Designing a Minibinder for a Frog C-Type Lectin Domain

How can a small protein grip a surface that mixes exposed hydrophobic groups with charges of both signs? Covering the former sheds water profitably, but covering a charge is costly unless it finds a partner. This is the problem posed by our site on a C-type lectin domain-containing protein from the Hyloidea frogs.

Target sequence: MVAHTRFKGVEGRGKRICTPCPVGWKMVGSSCYFVSNEDVSWDLARDECYKMNSILVMVKDKTESDNLKTLFTKNKRYWIGLRRDPSEIHIWKWLDGTQMTFSNWAVNEPNNDSGREHCGETISGPWNDRNCGDKLFYICRKIKTC

Starting binder, 65 residues: QSPEDDFDELLLRFIQRYLAYRRRRRRRRRRRGGRRRSSRDDYDDDDAFEDLLAELRRALREHQQ

The binder's first helix runs past target Ile143, Ile55 and Tyr50, while its second reaches the target loop holding Asp96 and Gly97. All structures and binding effects here are computed estimates, and none has been tested by experiment. Mutations always belong to the binder, and each variant is made from and compared with the reference, the best design so far.

1. What do Leu53Phe and Leu56Tyr do in the second helix? Prediction: the pair is computed to be favorable and becomes the reference. Both leucines lay against target Asp96, and Leu53 also touched Gly97. Phe53 now covers target Leu95 and Gly97, while Tyr56 keeps the Asp96 contact and hydrogen-bonds to its backbone. Binder Phe14 also reaches target Tyr50. Flat rings plausibly suit this loop, though the credit is shared.

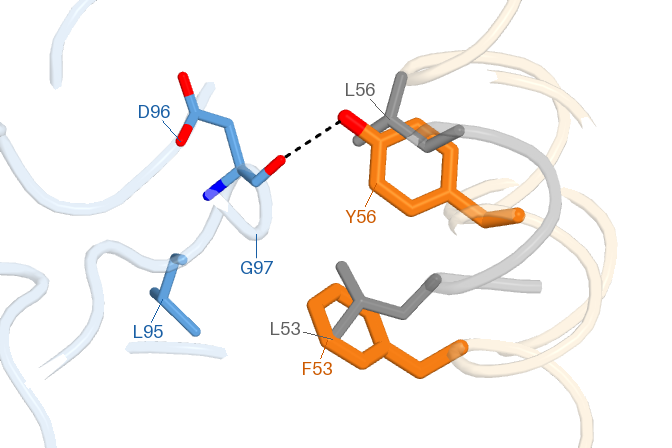
Leu53Phe and Leu56Tyr beside target Leu95, Asp96 and Gly97, with old side chains gray, new ones orange and target residues blue. Here and below, any dashes link polar atoms that lie close in one sampled model; the text goes by what most predictions agree on, which may be fewer bonds.

2. How does the first helix respond to Leu12Gln with Arg22Ala? Prediction: a large loss, with no reliable binding arrangement, so the reference stands. Leu12 rested on target Asn53, Ile143 and Lys144, and Arg22 formed a salt bridge with target Asp47. Alanine cannot replace that charge pair, but we cannot tell which mutation matters more.

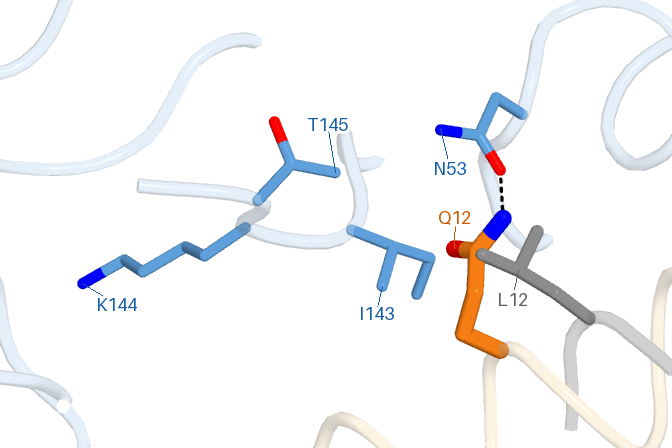
Leu12Gln with target Asn53, Ile143, Lys144 and Thr145.

3. What if Leu12Gln comes with Glu62Arg instead? Prediction: this variant is expected to be a far weaker binder and is dropped. Again no dependable pose emerges. Glu62, in the second helix, had no stable target contact, so suspicion falls on the polar amide replacing leucine. However, the charge reversal could act indirectly, and glutamine is not tested alone.

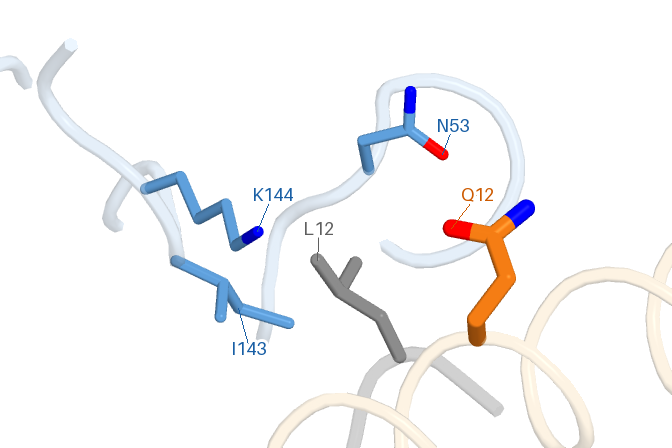
Leu12Gln overlaid on the earlier design's pose, near target Asn53, Ile143 and Lys144.

4. And what of Glu4Arg with Leu12Asp? Prediction: the pair is computed to be strongly unfavorable and is discarded, its position on the target uncertain. Glu4 had no lasting partner. Aspartate is short and charged, probably a poor substitute for leucine against target Ile143, although the change at position 4 may contribute.

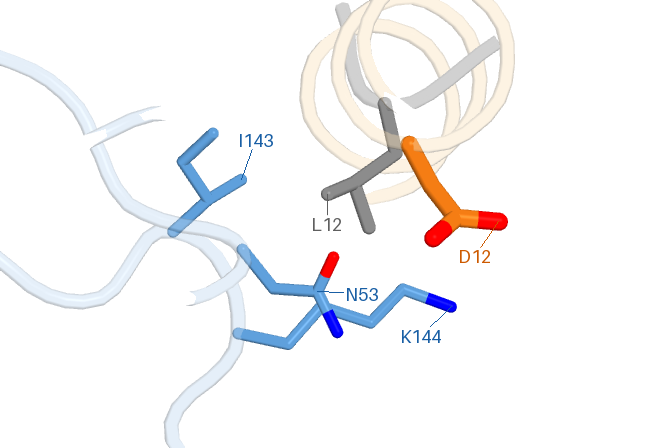
Leu12Asp overlaid on the earlier design's pose, beside target Asn53, Ile143 and Lys144.

5. Where do Asp5Gly and Leu11Val take the first helix? Prediction: they destabilize the modeled complex severely and are not kept. Asp5 had no steady contact in this reference, whereas Leu11 nestled against target Ile55 and Ile143. The variant cannot be placed with confidence. Valine has less reach, and both new residues form helices less readily, so packing or folding could be responsible.

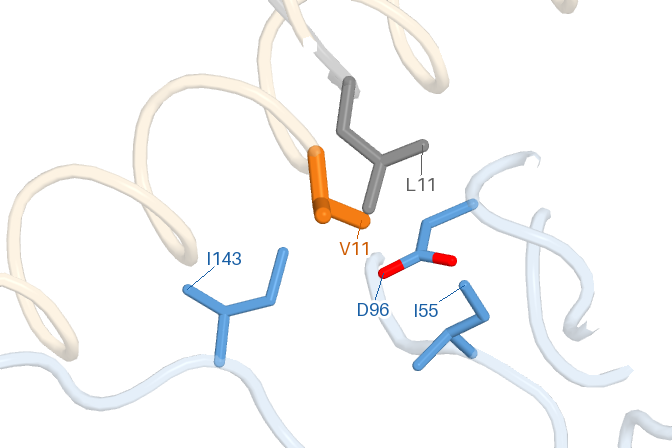
Leu11Val with target Ile55, Asp96 and Ile143.

6. What follows from Ser39Glu and Asp46Asn in the second helix? Prediction: a gain, giving a new reference. Neither position holds a steady target contact before or after. Elsewhere, binder Tyr18 settles against target Asp47, and binder Glu50 forms a salt bridge with target Arg83. Removing a negative charge near target Asp43 may help, but the local contacts do not explain the result.

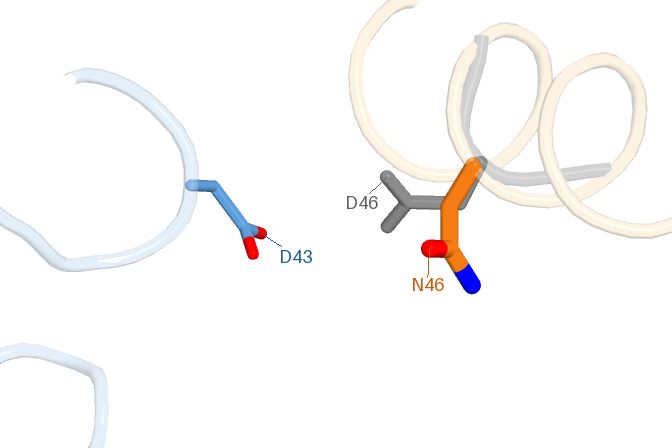
Asp46Asn near target Asp43.

7. How do Phe14Leu and Glu50Asp fare? Prediction: the variant is far inferior by the score, and the reference stays. Phe14 touched target Tyr50 and Glu50 paired with target Arg83; neither replacement keeps a stable contact. The binder shifts, also losing its contacts from Leu11 to target Ile55 and from Phe53 to target Leu95. Aspartate retains the charge but may be too short to deliver it.

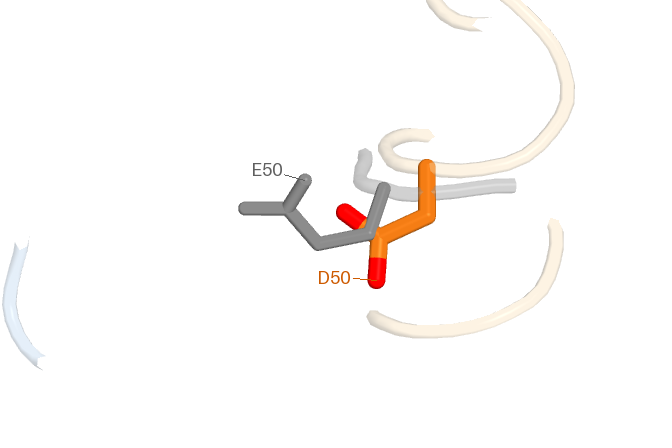
Glu50Asp with the old binder overlaid on the new pose, where no target residue is close enough to be drawn.

8. What happens with Asp8Arg and Phe49Tyr, one in each helix? Prediction: a large loss and no trustworthy pose, so both are set aside. Asp8 lay against target Ile143, and Phe49 against target Arg46 and Tyr50. Arginine brings positive charge near target Lys144, while tyrosine adds a hydroxyl that needs a partner if buried. Either could be costly.

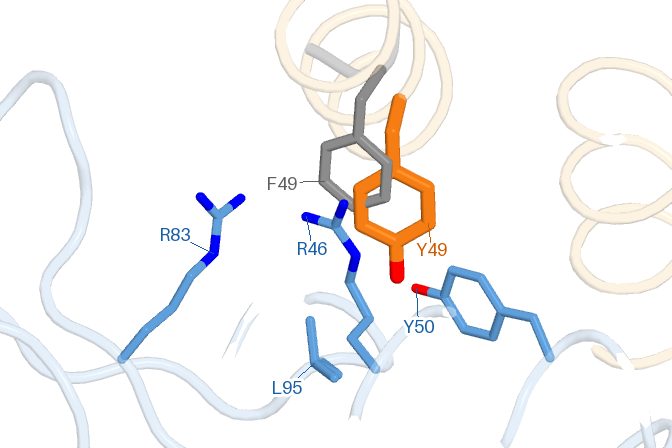
Phe49Tyr overlaid on the earlier design's pose, among target Arg46, Tyr50, Arg83 and Leu95.

9. What is the effect of Glu9Gln with Phe53Leu? Prediction: a much weaker binder is expected, and the reference is retained. Position 9 has no regular partner in either form. Position 53 leaves target Leu95 for Asp96, binder Tyr56 loses its backbone hydrogen bond, and binder Tyr18 stops packing against target Asp47. This suggests that the phenylalanine helps seat its neighbors, without proving it.

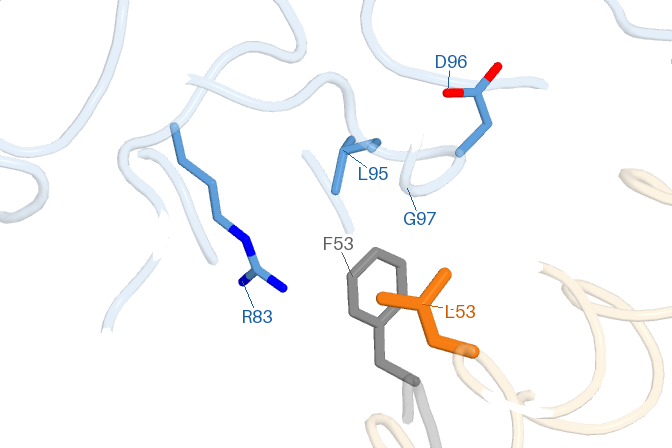
Phe53Leu with target Arg83, Leu95, Asp96 and Gly97.

10. What do Leu19Ile and Arg57Lys bring? Prediction: essentially no change, and neither is adopted. Isoleucine covers target Tyr50 and Lys51 as leucine did. Arg57 sat near the like charge of target Lys93, whereas lysine has no settled contact. Any relief may be offset by lost interactions, including the bond from binder Gln16 to target Asn53 and the bridge to target Arg83.

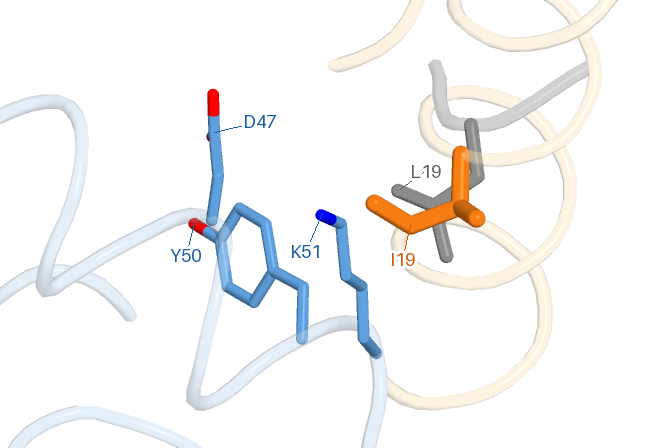
Leu19Ile beside target Asp47, Tyr50 and Lys51.

11. What does Asp42Arg do by itself in the second helix? Prediction: it stabilizes the modeled complex and is carried forward. Neither side chain makes a consistent target contact, so direct interactions offer no explanation. Reversing a charge in this acidic stretch of the binder might ease repulsion within the helix or from the target's nearby aspartates.

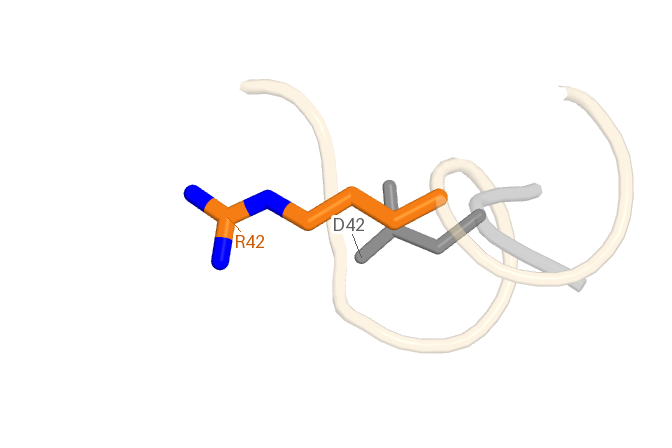
Asp42Arg, with no target residue close enough to be drawn.

12. How about Arg37His in the binder's loop, together with Phe49Leu? Prediction: the combination is computed to be very unfavorable and is rejected. The salt bridge from Arg37 to target Asp43 disappears, as does the packing of Phe49 against target Arg46 and Tyr50. Binder Glu50 also loses target Arg83. Histidine is mostly neutral and leucine lacks a broad ring face, so both may contribute.

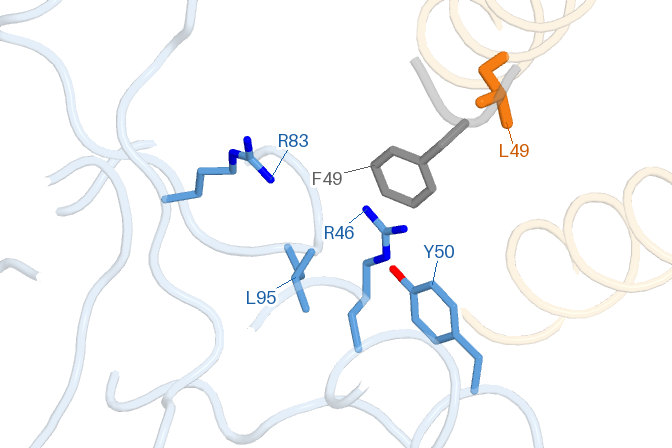
Phe49Leu with target Arg46, Tyr50, Arg83 and Leu95.

13. What comes of Arg57Ala alone? Prediction: neither gain nor loss, leaving the reference in place. Alanine removes the positive charge beside target Lys93 but makes no steady contact. Binder Phe7 picks up target Asp96 while binder Phe14 releases target Tyr50. Removing the repulsion is apparently not enough to matter.

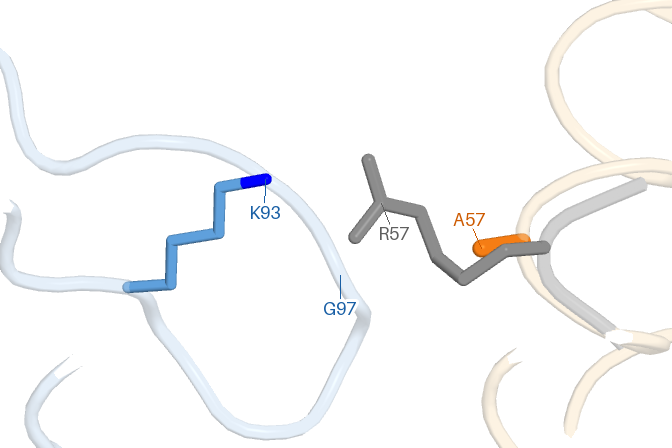
Arg57Ala near target Lys93 and Gly97.

14. How does the second helix take Glu50Ala with Leu60Glu? Prediction: a large loss, so neither is kept. Ala50 gives up the bridge to target Arg83 and only grazes Leu95 and Gly97. Leu60 brushed target Asp96, an acid that glutamate may be repelled by, and Glu60 finds no partner. The binder moves, gaining contacts through Arg42 and Asn46 but loosening its first helix from target Ile143, Tyr50 and Arg46.

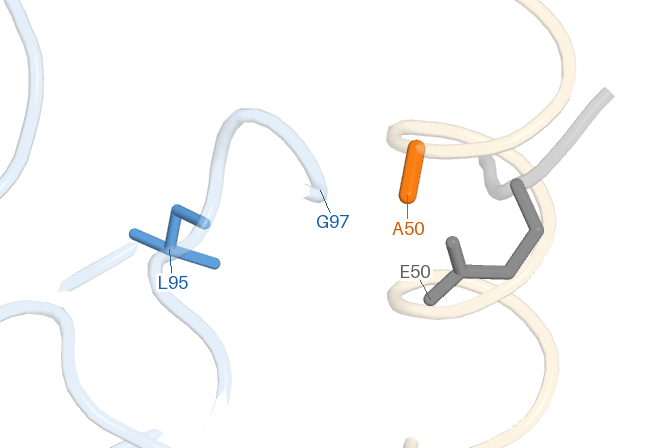
Glu50Ala with the old binder overlaid on the new pose, near target Leu95 and Gly97.

15. What about Arg57Glu with Ala59Glu? Prediction: this variant is superior by the score and becomes the reference. Glu57 turns the like-charge encounter with target Lys93 into a salt bridge, while position 59 remains without a steady contact. Binder Asp5 also pairs with target Arg16, and binder Asn46 bonds to target Asp43. Since alanine at 57 made no difference, the new attraction is a likely cause, though Glu59 may share in it.

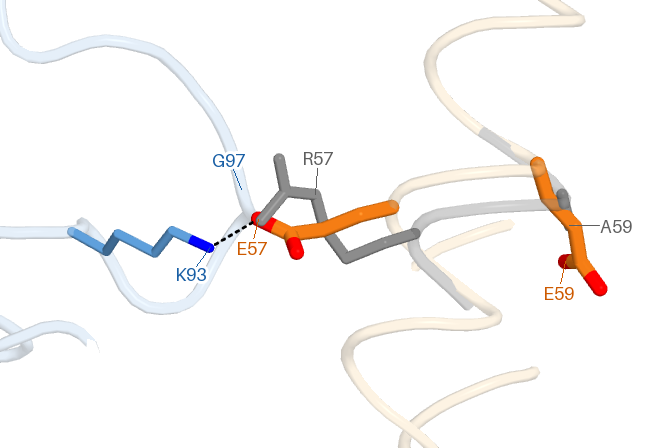
Arg57Glu and Ala59Glu, with target Lys93 and Gly97.

16. What results from Glu50Tyr and Glu57Lys? Prediction: they greatly destabilize the modeled complex, and the reference holds. Glu50 bridged to target Arg83 and touched Pro86, but tyrosine only skims Arg83. Lys57 cannot pair with target Lys93. Two salt bridges vanish at the mutated positions, suggesting that these basic target residues prefer acidic partners.

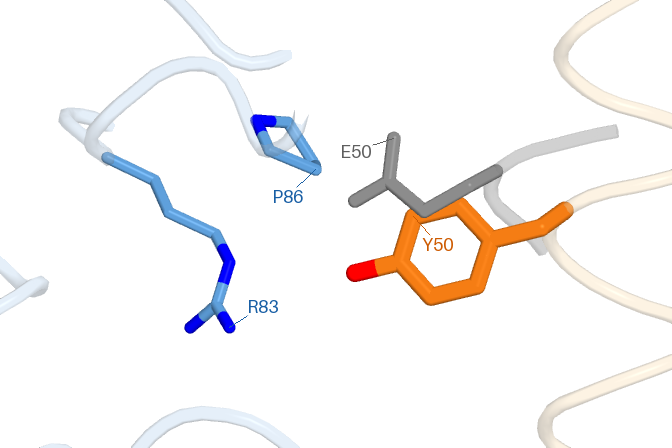
Glu50Tyr beside target Arg83 and Pro86.

17. How do Tyr18His and Phe53Met compare with the residues they replace? Prediction: a weaker binder is expected, so both are left behind. Tyr18 hydrogen-bonded to target Arg46 and Asp47; histidine keeps the Asp47 bond and the packing against target Tyr50 but loses Arg46. Methionine retains target Leu95 but not Gly97. Each seems to do only part of its predecessor's job.

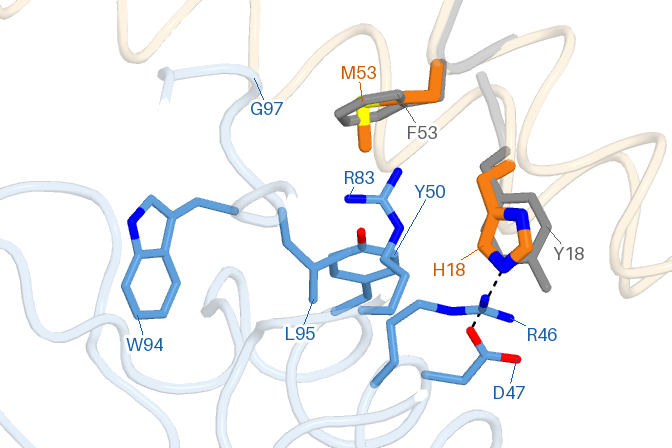
Tyr18His and Phe53Met among target Arg46, Asp47, Tyr50, Arg83, Trp94, Leu95 and Gly97.

18. What do Asp5Glu and Leu12Gln do to this reference? Prediction: the score is about level, and neither is adopted. Glu5 loses the bridge to target Arg16, Gln12 packs against target Ile143 as leucine did, and binder Glu57 adds packing against target Lys93. Glutamine is therefore tolerated here. The earlier losses may reflect its companion mutations or a less securely anchored reference.

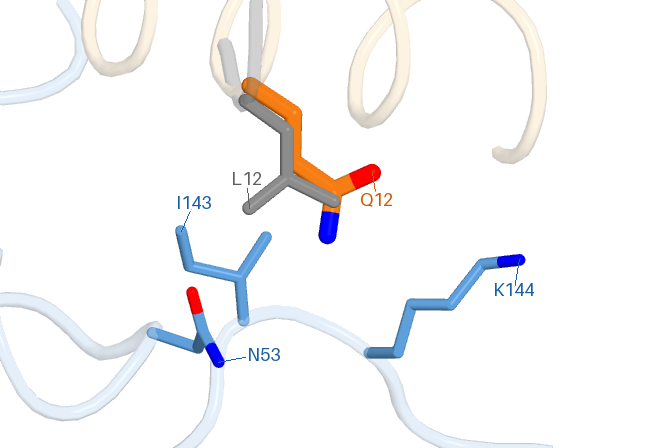
Leu12Gln with target Asn53, Ile143 and Lys144.

The best design is variant 15, carrying Ser39Glu, Asp42Arg, Asp46Asn, Leu53Phe, Leu56Tyr, Arg57Glu and Ala59Glu, all in the second helix. Its interface is confidently modeled, and it is expected to be a far stronger binder than the starting design.

Final sequence: QSPEDDFDELLLRFIQRYLAYRRRRRRRRRRRGGRRRSERDRYDDNDAFEDLFAEYERELREHQQ

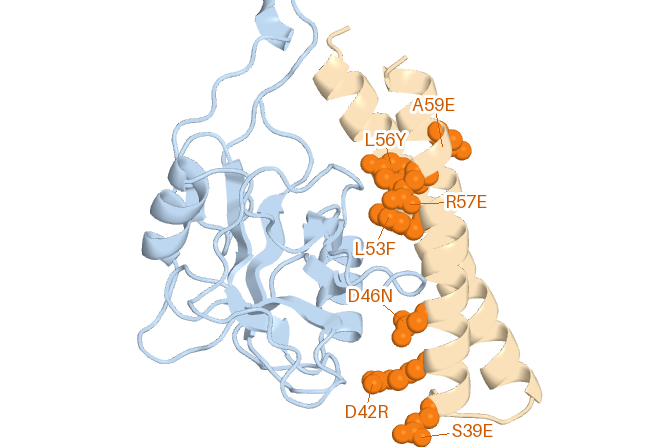
The final complex, with the target pale blue, the binder pale orange and side chains that differ from the start as orange spheres.

What, then, does this target want? The predictions favor aromatic binder residues at the center: Tyr18 and Phe49 around target Arg46 and Tyr50, and Phe53 and Tyr56 on the target loop from Leu95 to Gly97. They favor retaining Leu11 against target Ile55 and Ile143, with a leucine-sized hydrophobic residue at 19 over target Tyr50 and Lys51. Position 12 takes leucine, or glutamine in some settings.

Around this core they favor matched charges: binder Glu50 for target Arg83, Glu57 for Lys93, and Arg22 for Asp47. Arginine at binder position 42 also helps, for reasons less clear. They discourage shortening or neutralizing Glu50, replacing the central rings, and putting aspartate at 12 or arginine at 8. Those warnings all come from paired mutations, so each is an inference about its position.